The surface this binder covers is a largely helical patch on an HPt domain-containing protein from Thalassolituus. Leucine, isoleucine and methionine side chains give it an oily stretch, with acidic residues and an asparagine alongside.

The target's sequence: MDALDIEAITTLREIMDDEFDDLIDIYIRDADERVLAIRALYESHDAATLRMTTHSFKGASSNVCALGLAKIAQSIENAAHSGQLDGLDASIELLETTYQEVRHDLLALHS

Our starting design, a 71-residue minibinder: MKKLSELMEGLTPKEREIVIKEAERIKDKAKKMTDEELTLYASPLYNIHKIKNGISFSSERFVGIIKQLLQ

This is the structural model for those sequences.
Amino acid sequence: MDALDIEAITTLREIMDDEFDDLIDIYIRDADERVLAIRALYESHDAATLRMTTHSFKGASSNVCALGLAKIAQSIENAAHSGQLDGLDASIELLETTYQEVRHDLLALHS
Amino acid sequence: MKKLSELMEGLTPKEREIVIKEAERIKDKAKKMTDEELTLYASPLYNIHKIKNGISFSSERFVGIIKQLLQ
């Protein structure tokens, strides 16, 4: 599964027309904060807040066609829900790098 | 598809106003869309309203209400 569904987001841009840039800006500003929070909450072992934050980030990412990114967030959310934070370093790093790829691609589609 | 009354259950008056006004705002554009395109279009509108207006219900519920209001 690609991190960002290029076909879907291209269709969304056509449909949204002049609304698209604002949508992307709002997502990125919120997601920038959420990804930093996810790292910090993981490092502080705050499983409950990590679960809620990854749940929110997953939903927002799905809504901008970033389904691969949302799937990574889902796995972190599941681990946080079970209280099993051991061994999540790789998943957190994957979320961070994948988000930067999505961020870059969204900005490239942005006018 | 759930009935509109079921989808609206538990929404505050402010939340009801948000979804009704959004459906009205987009209705002419939405007439030209397939069901799949409307889902794609309405989903990120939820993100905007969650951030700006603090709505507490789910994205799926928001999209479902929009679709039901537009038929």
């Amino acid at each position: 599964m690609d991190a960002l569904d290029i076909e879907a987001i291209t269709t969304l841009r056509e449909i949204m027309d002049d609304e698209f840039d604002d949508l992307i800006d709002i997502y990125i500003r919120d997601a920038d904060e959420r990804v930093l929070a996810i790292r910090a909450l993981y490092e502080s072992h705050d499983a409950a807040t990590l679960r809620m934050t990854t749940h929110s980030f997953k939903g927002a990412s799905s809504n901008v066609c970033a389904l691969g990114l949302a799937k990574i967030a889902q796995s972190i959310e599941n681990a946080a829900h079970s209280g099993q934070l051991d061994g999540l370093d790789a998943s957190i790093e994957l979320l961070e790098t994948t988000y930067q790829e999505v961020r870059h691609d969204l900005l490239a589609l942005h006018s | 598809m759930k009935k509109l009354s079921e989808l609206m259950e538990g929404l505050t008056p402010k939340e009801r106003e948000i979804v009704i006004k959004e459906a009205e705002r987009i209705k002419d554009k939405a007439k030209k869309m397939t069901d799949e395109e409307l889902t794609l279009y309405a989903s990120p509108l939820y993100n905007i309203h969650k951030i700006k207006n603090g709505i507490s219900f789910s994205s799926e519920r928001f999209v479902g209400i929009i679709k039901q209001l537009l038929q």

Every structure and outcome here is a computer prediction, not a measurement, and real binding may differ.

At the start, the binder's third helix makes most of the contacts, while Arg25 and Lys29 on its second helix form salt bridges with target Glu19. All substitutions are in the binder, and we compare each mutant with the working design, the best one so far.

## Mutant 1: p.Pro44Ile + p.Ile48Phe

We begin on the third helix, where Pro44 rests against target Leu12, Leu23 and Asn63, and Ile48 against target Ile26. When p.Pro44Ile + p.Ile48Phe is modeled, the complex is destabilized.

Ile44 meets target Met16 and Leu23, and Phe48 meets target Leu23 and Ile26, but binder Asn47 loses its hydrogen bond to the target backbone, and packing shifts nearby. The added bulk may disturb how the helix sits, though we cannot separate the substitutions.

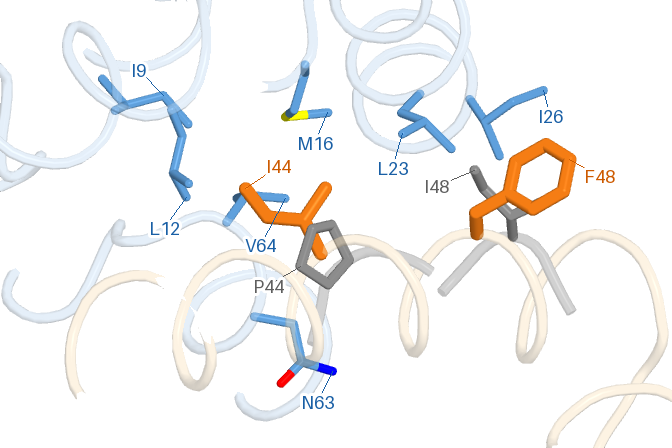
Here is p.Pro44Ile + p.Ile48Phe, with old side chains in gray, new ones in orange, and target residues, including Met16, Leu23 and Ile26, in blue. Here and below, any dashes link polar atoms that lie close in one sampled model; the discussion ignores those that don't recur across predictions.

## Mutant 2: p.Tyr41His

On the same helix, Tyr41 lies against target Ile15 and Met16 and hydrogen-bonds to target Glu19. With p.Tyr41His, the binder is predicted to hold the target far less firmly.

No reliable bound arrangement emerges. Histidine is shorter and more polar, so perhaps it cannot both cover the oily residues and reach the glutamate.

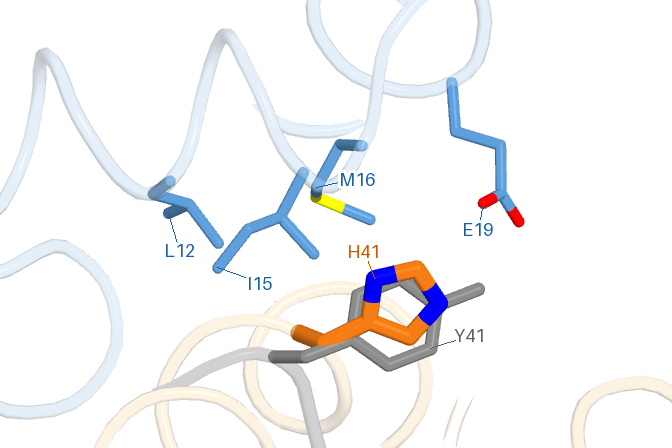
The p.Tyr41His mutant is overlaid on the earlier design's pose, beside target Ile15, Met16 and Glu19.

## Mutant 3: p.Met33Trp

Now to the loop before that helix, where Met33 touches target Ile15. The p.Met33Trp variant loses a great deal of predicted affinity.

Its placement is too uncertain for us to read contacts. Plausibly, a rigid double ring does not fit where flexible methionine does.

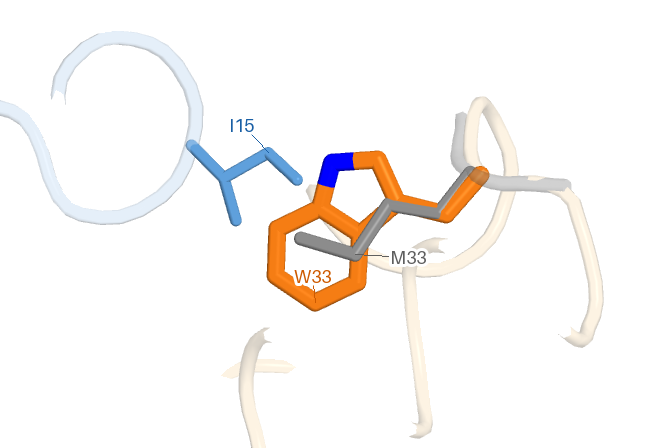
We see p.Met33Trp next to target Ile15.

## Mutant 4: p.Asn47Leu

Asn47, on the third helix, touches target Ala60 and Asn63, hydrogen-bonding to the alanine's backbone and to the asparagine. In terms of predicted binding, p.Asn47Leu makes the binder superior to the working design.

Leucine gives up those bonds but keeps both neighbors and reaches target Tyr27. Binder Ser43 gains a hydrogen bond to target Asn63, while binder Pro44 and Ile48 pick up target Met16 and Leu23, respectively. Burying a polar group means stripping away its water, so nonpolar packing is probably the better bargain here. We carry Leu47 forward.

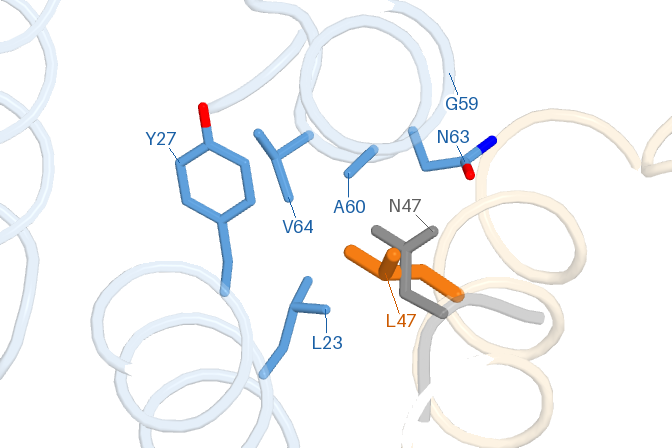
This is p.Asn47Leu among target Leu23, Tyr27, Ala60 and Asn63.

## Mutant 5: p.Pro44Val + p.Lys52Met

Pro44 now contacts target Leu12, Met16 and Leu23, and Lys52, farther along the helix, leans on target Ile26. When p.Pro44Val + p.Lys52Met is modeled, the complex becomes less stable.

Valine keeps proline's partners, but Met52 finds no lasting contact. Binder Met33 leaves target Ile15, and binder Ser43 loses its new hydrogen bond. Either valine's branched shape or the loss of lysine could be responsible.

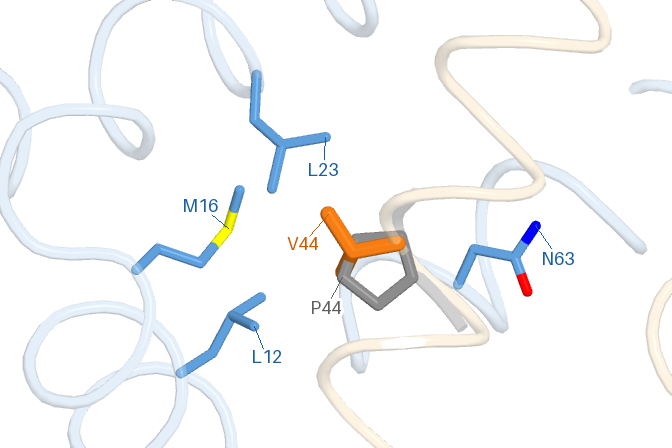
The p.Pro44Val substitution appears with target Leu12, Met16 and Leu23.

## Mutant 6: p.Leu45Lys + p.Leu47Glu

Staying on this helix, Leu45 only grazes target Met16 and Glu19, whereas Leu47 sits against target Tyr27, Ala60 and Asn63. With p.Leu45Lys + p.Leu47Glu, the binder's computed hold is much weaker.

Neither new side chain can be placed with confidence. Burying glutamate where leucine fits would likely be costly, but the lysine may contribute too.

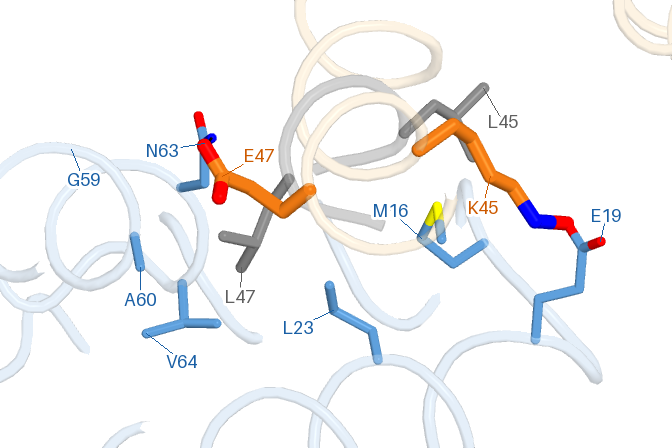
Target Met16, Glu19, Ala60 and Asn63 are drawn around p.Leu45Lys + p.Leu47Glu.

## Mutant 7: p.Tyr46Asn

Between those leucines, Tyr46 makes only glancing contact with target Asn63. The p.Tyr46Asn variant is expected to lose much of its affinity.

Asn46 has no persistent target partner, and the contacts do not explain so large an effect. The ring may help support the binder's own fold.

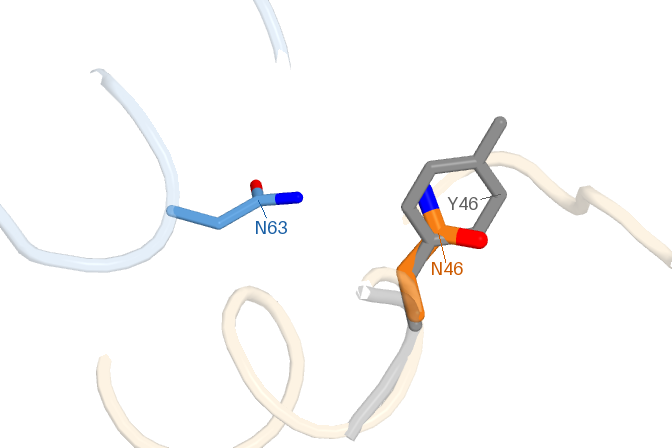
Here p.Tyr46Asn is shown with target Asn63.

## Mutant 8: p.Lys29Thr

From the second helix, Lys29 pairs with target Glu19 and hydrogen-bonds to the backbone of target Ile15 and Met16. For binding, p.Lys29Thr is predicted to leave the binder far inferior to the working design.

We get no trustworthy picture of this complex. Threonine, short and uncharged, presumably cannot replace lysine's long reach toward those oxygens.

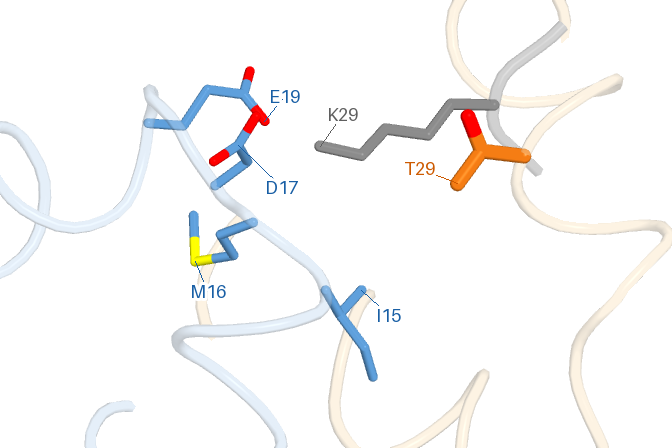
We see p.Lys29Thr with target Ile15, Met16 and Glu19.

## Mutant 9: p.Tyr41Asn + p.Leu47Gly

Back on the third helix, Tyr41 touches target Ile15, Met16 and Glu19, hydrogen-bonding to the last, and Leu47 covers target Tyr27, Ala60 and Asn63. Modeling p.Tyr41Asn + p.Leu47Gly gives a greatly destabilized complex.

The binder's position is unresolved. Both substitutions remove packing surface, a likely cause, although we cannot divide the cost between them.

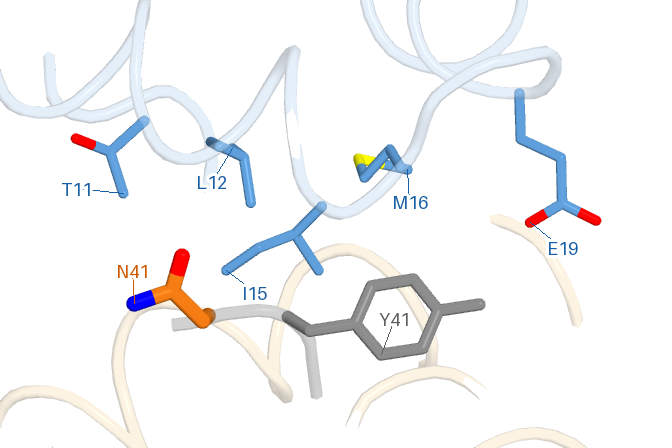
The p.Tyr41Asn substitution is drawn beside target Ile15, Met16 and Glu19.

## Mutant 10: p.Tyr41Phe

This time Tyr41 keeps the ring that lies on target Ile15 and Met16, without the hydroxyl that bonds to target Glu19. With p.Tyr41Phe, the modeled binder holds the target far less firmly.

The ring still meets the isoleucine and methionine, but the hydrogen bond is gone. Binder Lys29 also loses its salt bridge to target Glu19 and its bond to the backbone of target Met16. So one hydroxyl seems to organize a small polar network.

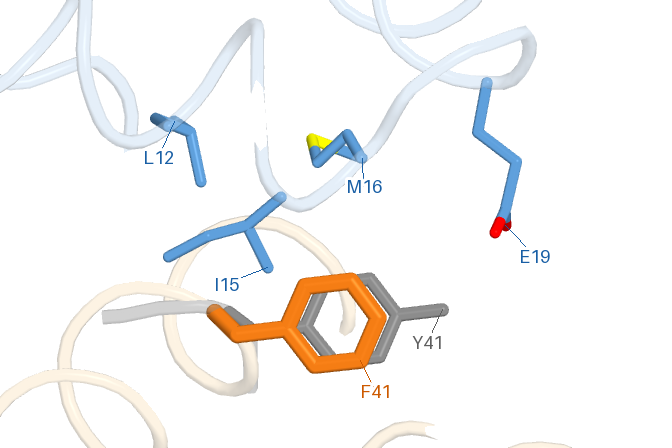
This is p.Tyr41Phe near target Ile15, Met16 and Glu19.

## Mutant 11: p.Tyr46Lys + p.Leu70Ile

Tyr46, remember, just brushes target Asn63, and Leu70, on the fourth helix, has no regular target contact. The p.Tyr46Lys + p.Leu70Ile variant suffers a large drop in computed affinity.

Neither new residue settles on the target, yet binder Lys29 loses its backbone hydrogen bonds and salt bridge. That suggests an indirect effect on the binder's shape. Replacing Tyr46 was costly before, but we cannot exclude a role for Ile70.

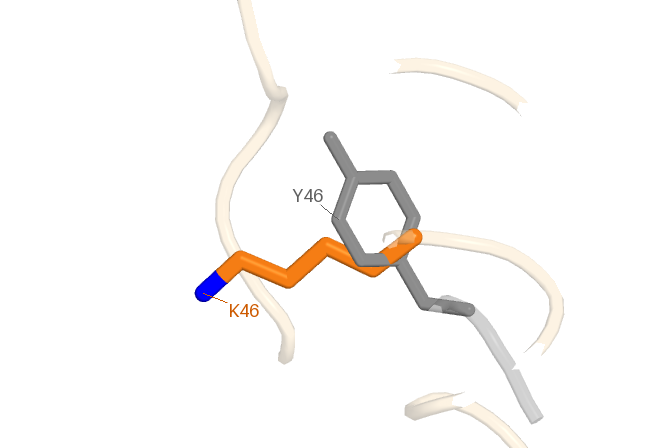
For p.Tyr46Lys, the old binder is overlaid on the new pose, with no target residue near enough to draw.

## Mutant 12: p.Leu45Arg

Leu45, at the fringe of target Met16 and Glu19, now changes alone. In predicted binding, p.Leu45Arg puts the binder far below the working design.

You might expect arginine to pair with the glutamate, but no dependable bound structure appears. Together with the earlier lysine mutant, this suggests that position 45 needs nonpolar character, perhaps for packing within the binder.

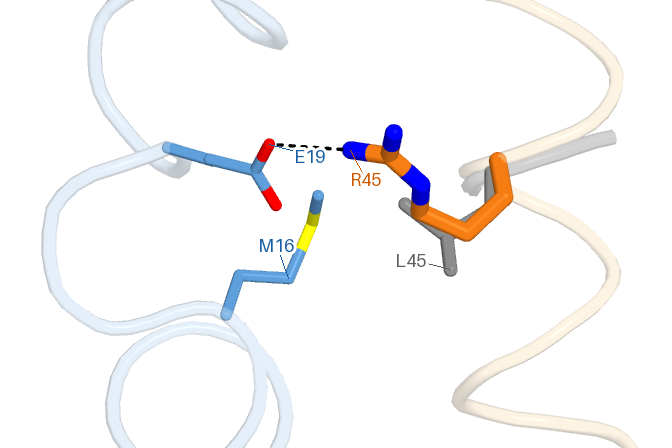
Target Met16 and Glu19 accompany p.Leu45Arg.

## Mutant 13: p.Met33Leu + p.Ile48Met

In the loop, Met33 touches target Ile15, and on the third helix, Ile48 touches target Leu23 and Ile26. When p.Met33Leu + p.Ile48Met is modeled, the complex is stabilized.

Both positions keep their partners, and Met48 also reaches target Asp22. Binder Lys29 trades its bond to the backbone of target Met16 for packing against target Ile15. Methionine's flexible length may suit this surface, but neither substitution is tested alone. We carry both forward.

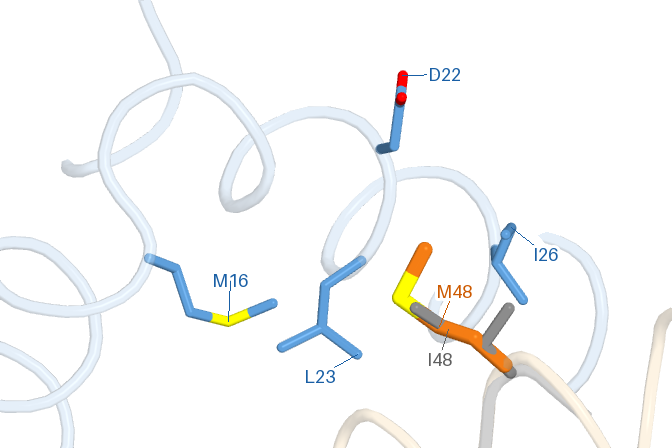
The p.Ile48Met substitution appears with target Asp22, Leu23 and Ile26.

## Mutant 14: p.Arg25Glu + p.Ser43His

Arg25, on the second helix, forms a salt bridge with target Glu19, and Ser43, on the third, hydrogen-bonds to target Asn63. With p.Arg25Glu + p.Ser43His, the binder is expected to grip much less firmly.

His43 both bonds to and rests against that asparagine, while Glu25 makes no stable contact. Reversing a charge near the target's glutamate is the likelier culprit, though this pair cannot prove it.

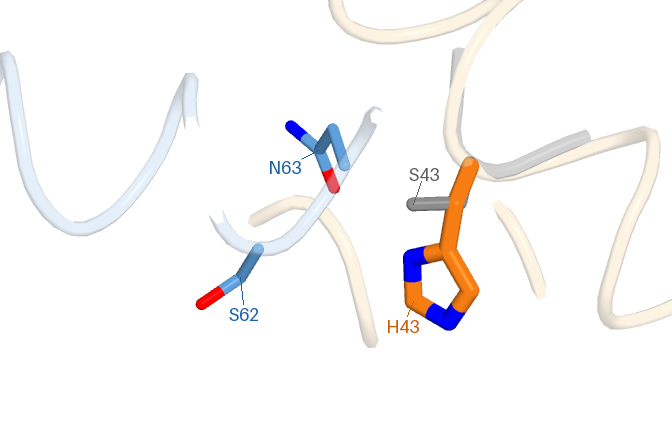
Here is p.Ser43His beside target Ser62 and Asn63.

## Mutant 15: p.Asn53Gly

Asn53 lies late in the third helix, without a consistent target partner. The p.Asn53Gly variant keeps about the same predicted affinity.

Glycine does not engage the target either, so this side chain probably matters little. The working design retains Asn53.

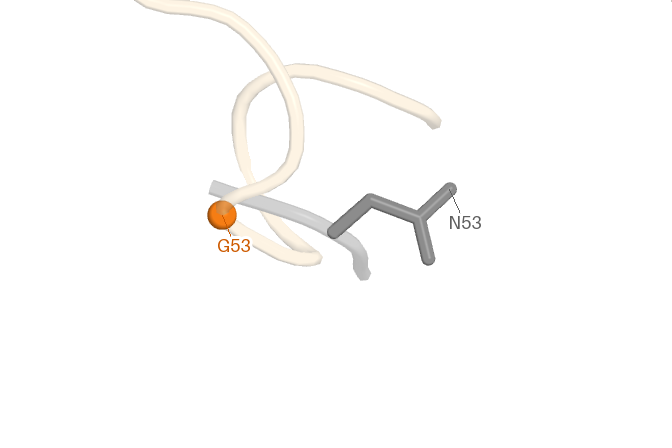
We see p.Asn53Gly, with no target residue close enough to show.

## Mutant 16: p.Pro44Ile + p.Met48Phe

On the same helix, Pro44 contacts target Leu12, Met16 and Leu23, and Met48 contacts target Asp22, Leu23 and Ile26. When p.Pro44Ile + p.Met48Phe is modeled, the complex is strongly destabilized.

Ile44 keeps proline's partners, but Phe48 misses target Asp22, and binder Ser43 loses a hydrogen bond to target Asn63. As in our first mutant, this bulkier pair may keep the helix from seating well.

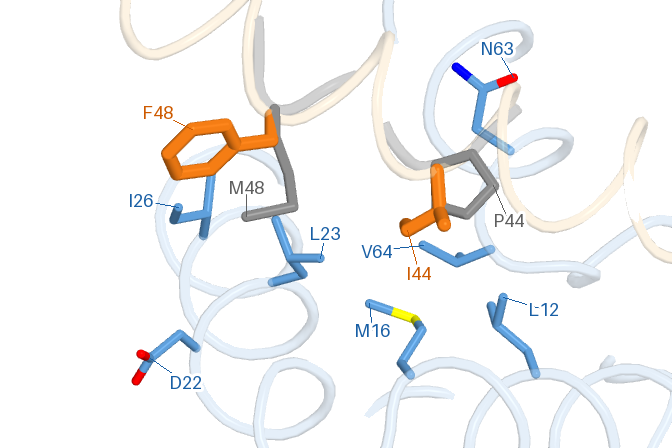
This is p.Pro44Ile + p.Met48Phe among target Leu12, Met16, Asp22, Leu23 and Ile26.

## Mutant 17: p.Pro44Gly

Here Pro44 alone changes, from its seat against target Leu12, Met16 and Leu23. In terms of predicted binding, p.Pro44Gly makes the binder superior to the working design.

Glycine only skims target Leu23 and Asn63. Binder Ser43 loses a hydrogen bond to that asparagine, and binder Tyr41 stops packing against target Glu19 while still bonding to it. However, binder Leu47 now reaches target Leu23. Removing proline's ring may let the helix settle more comfortably, which would fit the setbacks in mutants with valine or isoleucine here. We keep Gly44.

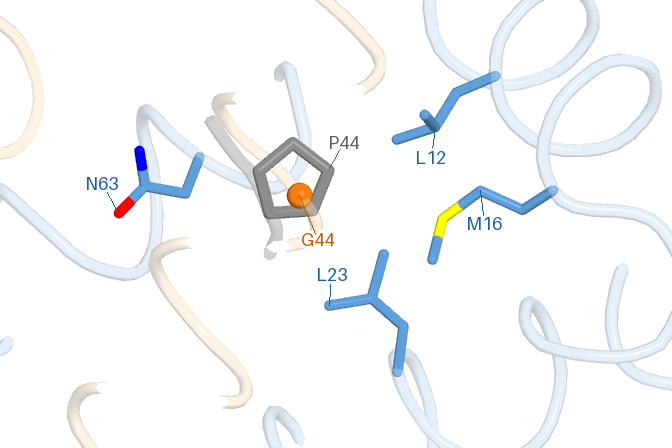
Target Leu12, Met16, Leu23 and Asn63 are shown around p.Pro44Gly.

## What this target wants

The best design overall carries p.Met33Leu + p.Pro44Gly + p.Asn47Leu + p.Ile48Met. It is predicted to bind far better than the starting design, with a confidently modeled interface.

Its sequence: MKKLSELMEGLTPKEREIVIKEAERIKDKAKKLTDEELTLYASGLYLMHKIKNGISFSSERFVGIIKQLLQ

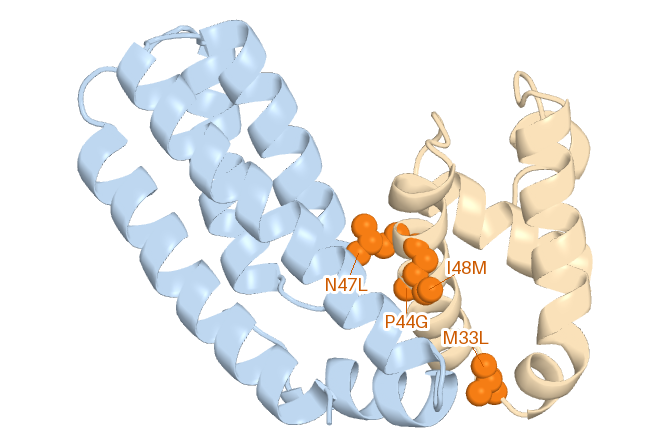
The whole final complex shows the target in pale blue and the binder in pale orange, with side chains that differ from the start as orange spheres.

So what do the predictions favor? First, they favor a nonpolar face that fits. Binder Leu47 covers target Leu23, Tyr27, Ala60 and Asn63, with tiny Gly44 a turn away. Binder Met48 and Leu33, favored as a pair, meet the target around Leu23 and at Ile15, respectively. Binder Glu37, Leu40, Ile51 and Lys52 extend the packing, though none is tested alone.

Second, they favor specific polar partners around target Ile15 and Glu19: the binder's Tyr41 with its hydroxyl, its long, positive Lys29, and probably its Arg25. Across the patch, binder Ser59 and the backbone of binder Ser43 hydrogen-bond to target Asn63.

Finally, they argue against giving the binder tryptophan at 33 or positive charge at 45 and, less certainly because the substitutions come in pairs, valine or isoleucine at 44, phenylalanine at 48, and glutamate or glycine at 47. They also favor keeping binder Leu45 and Tyr46, which appear to matter even though they hardly touch the target.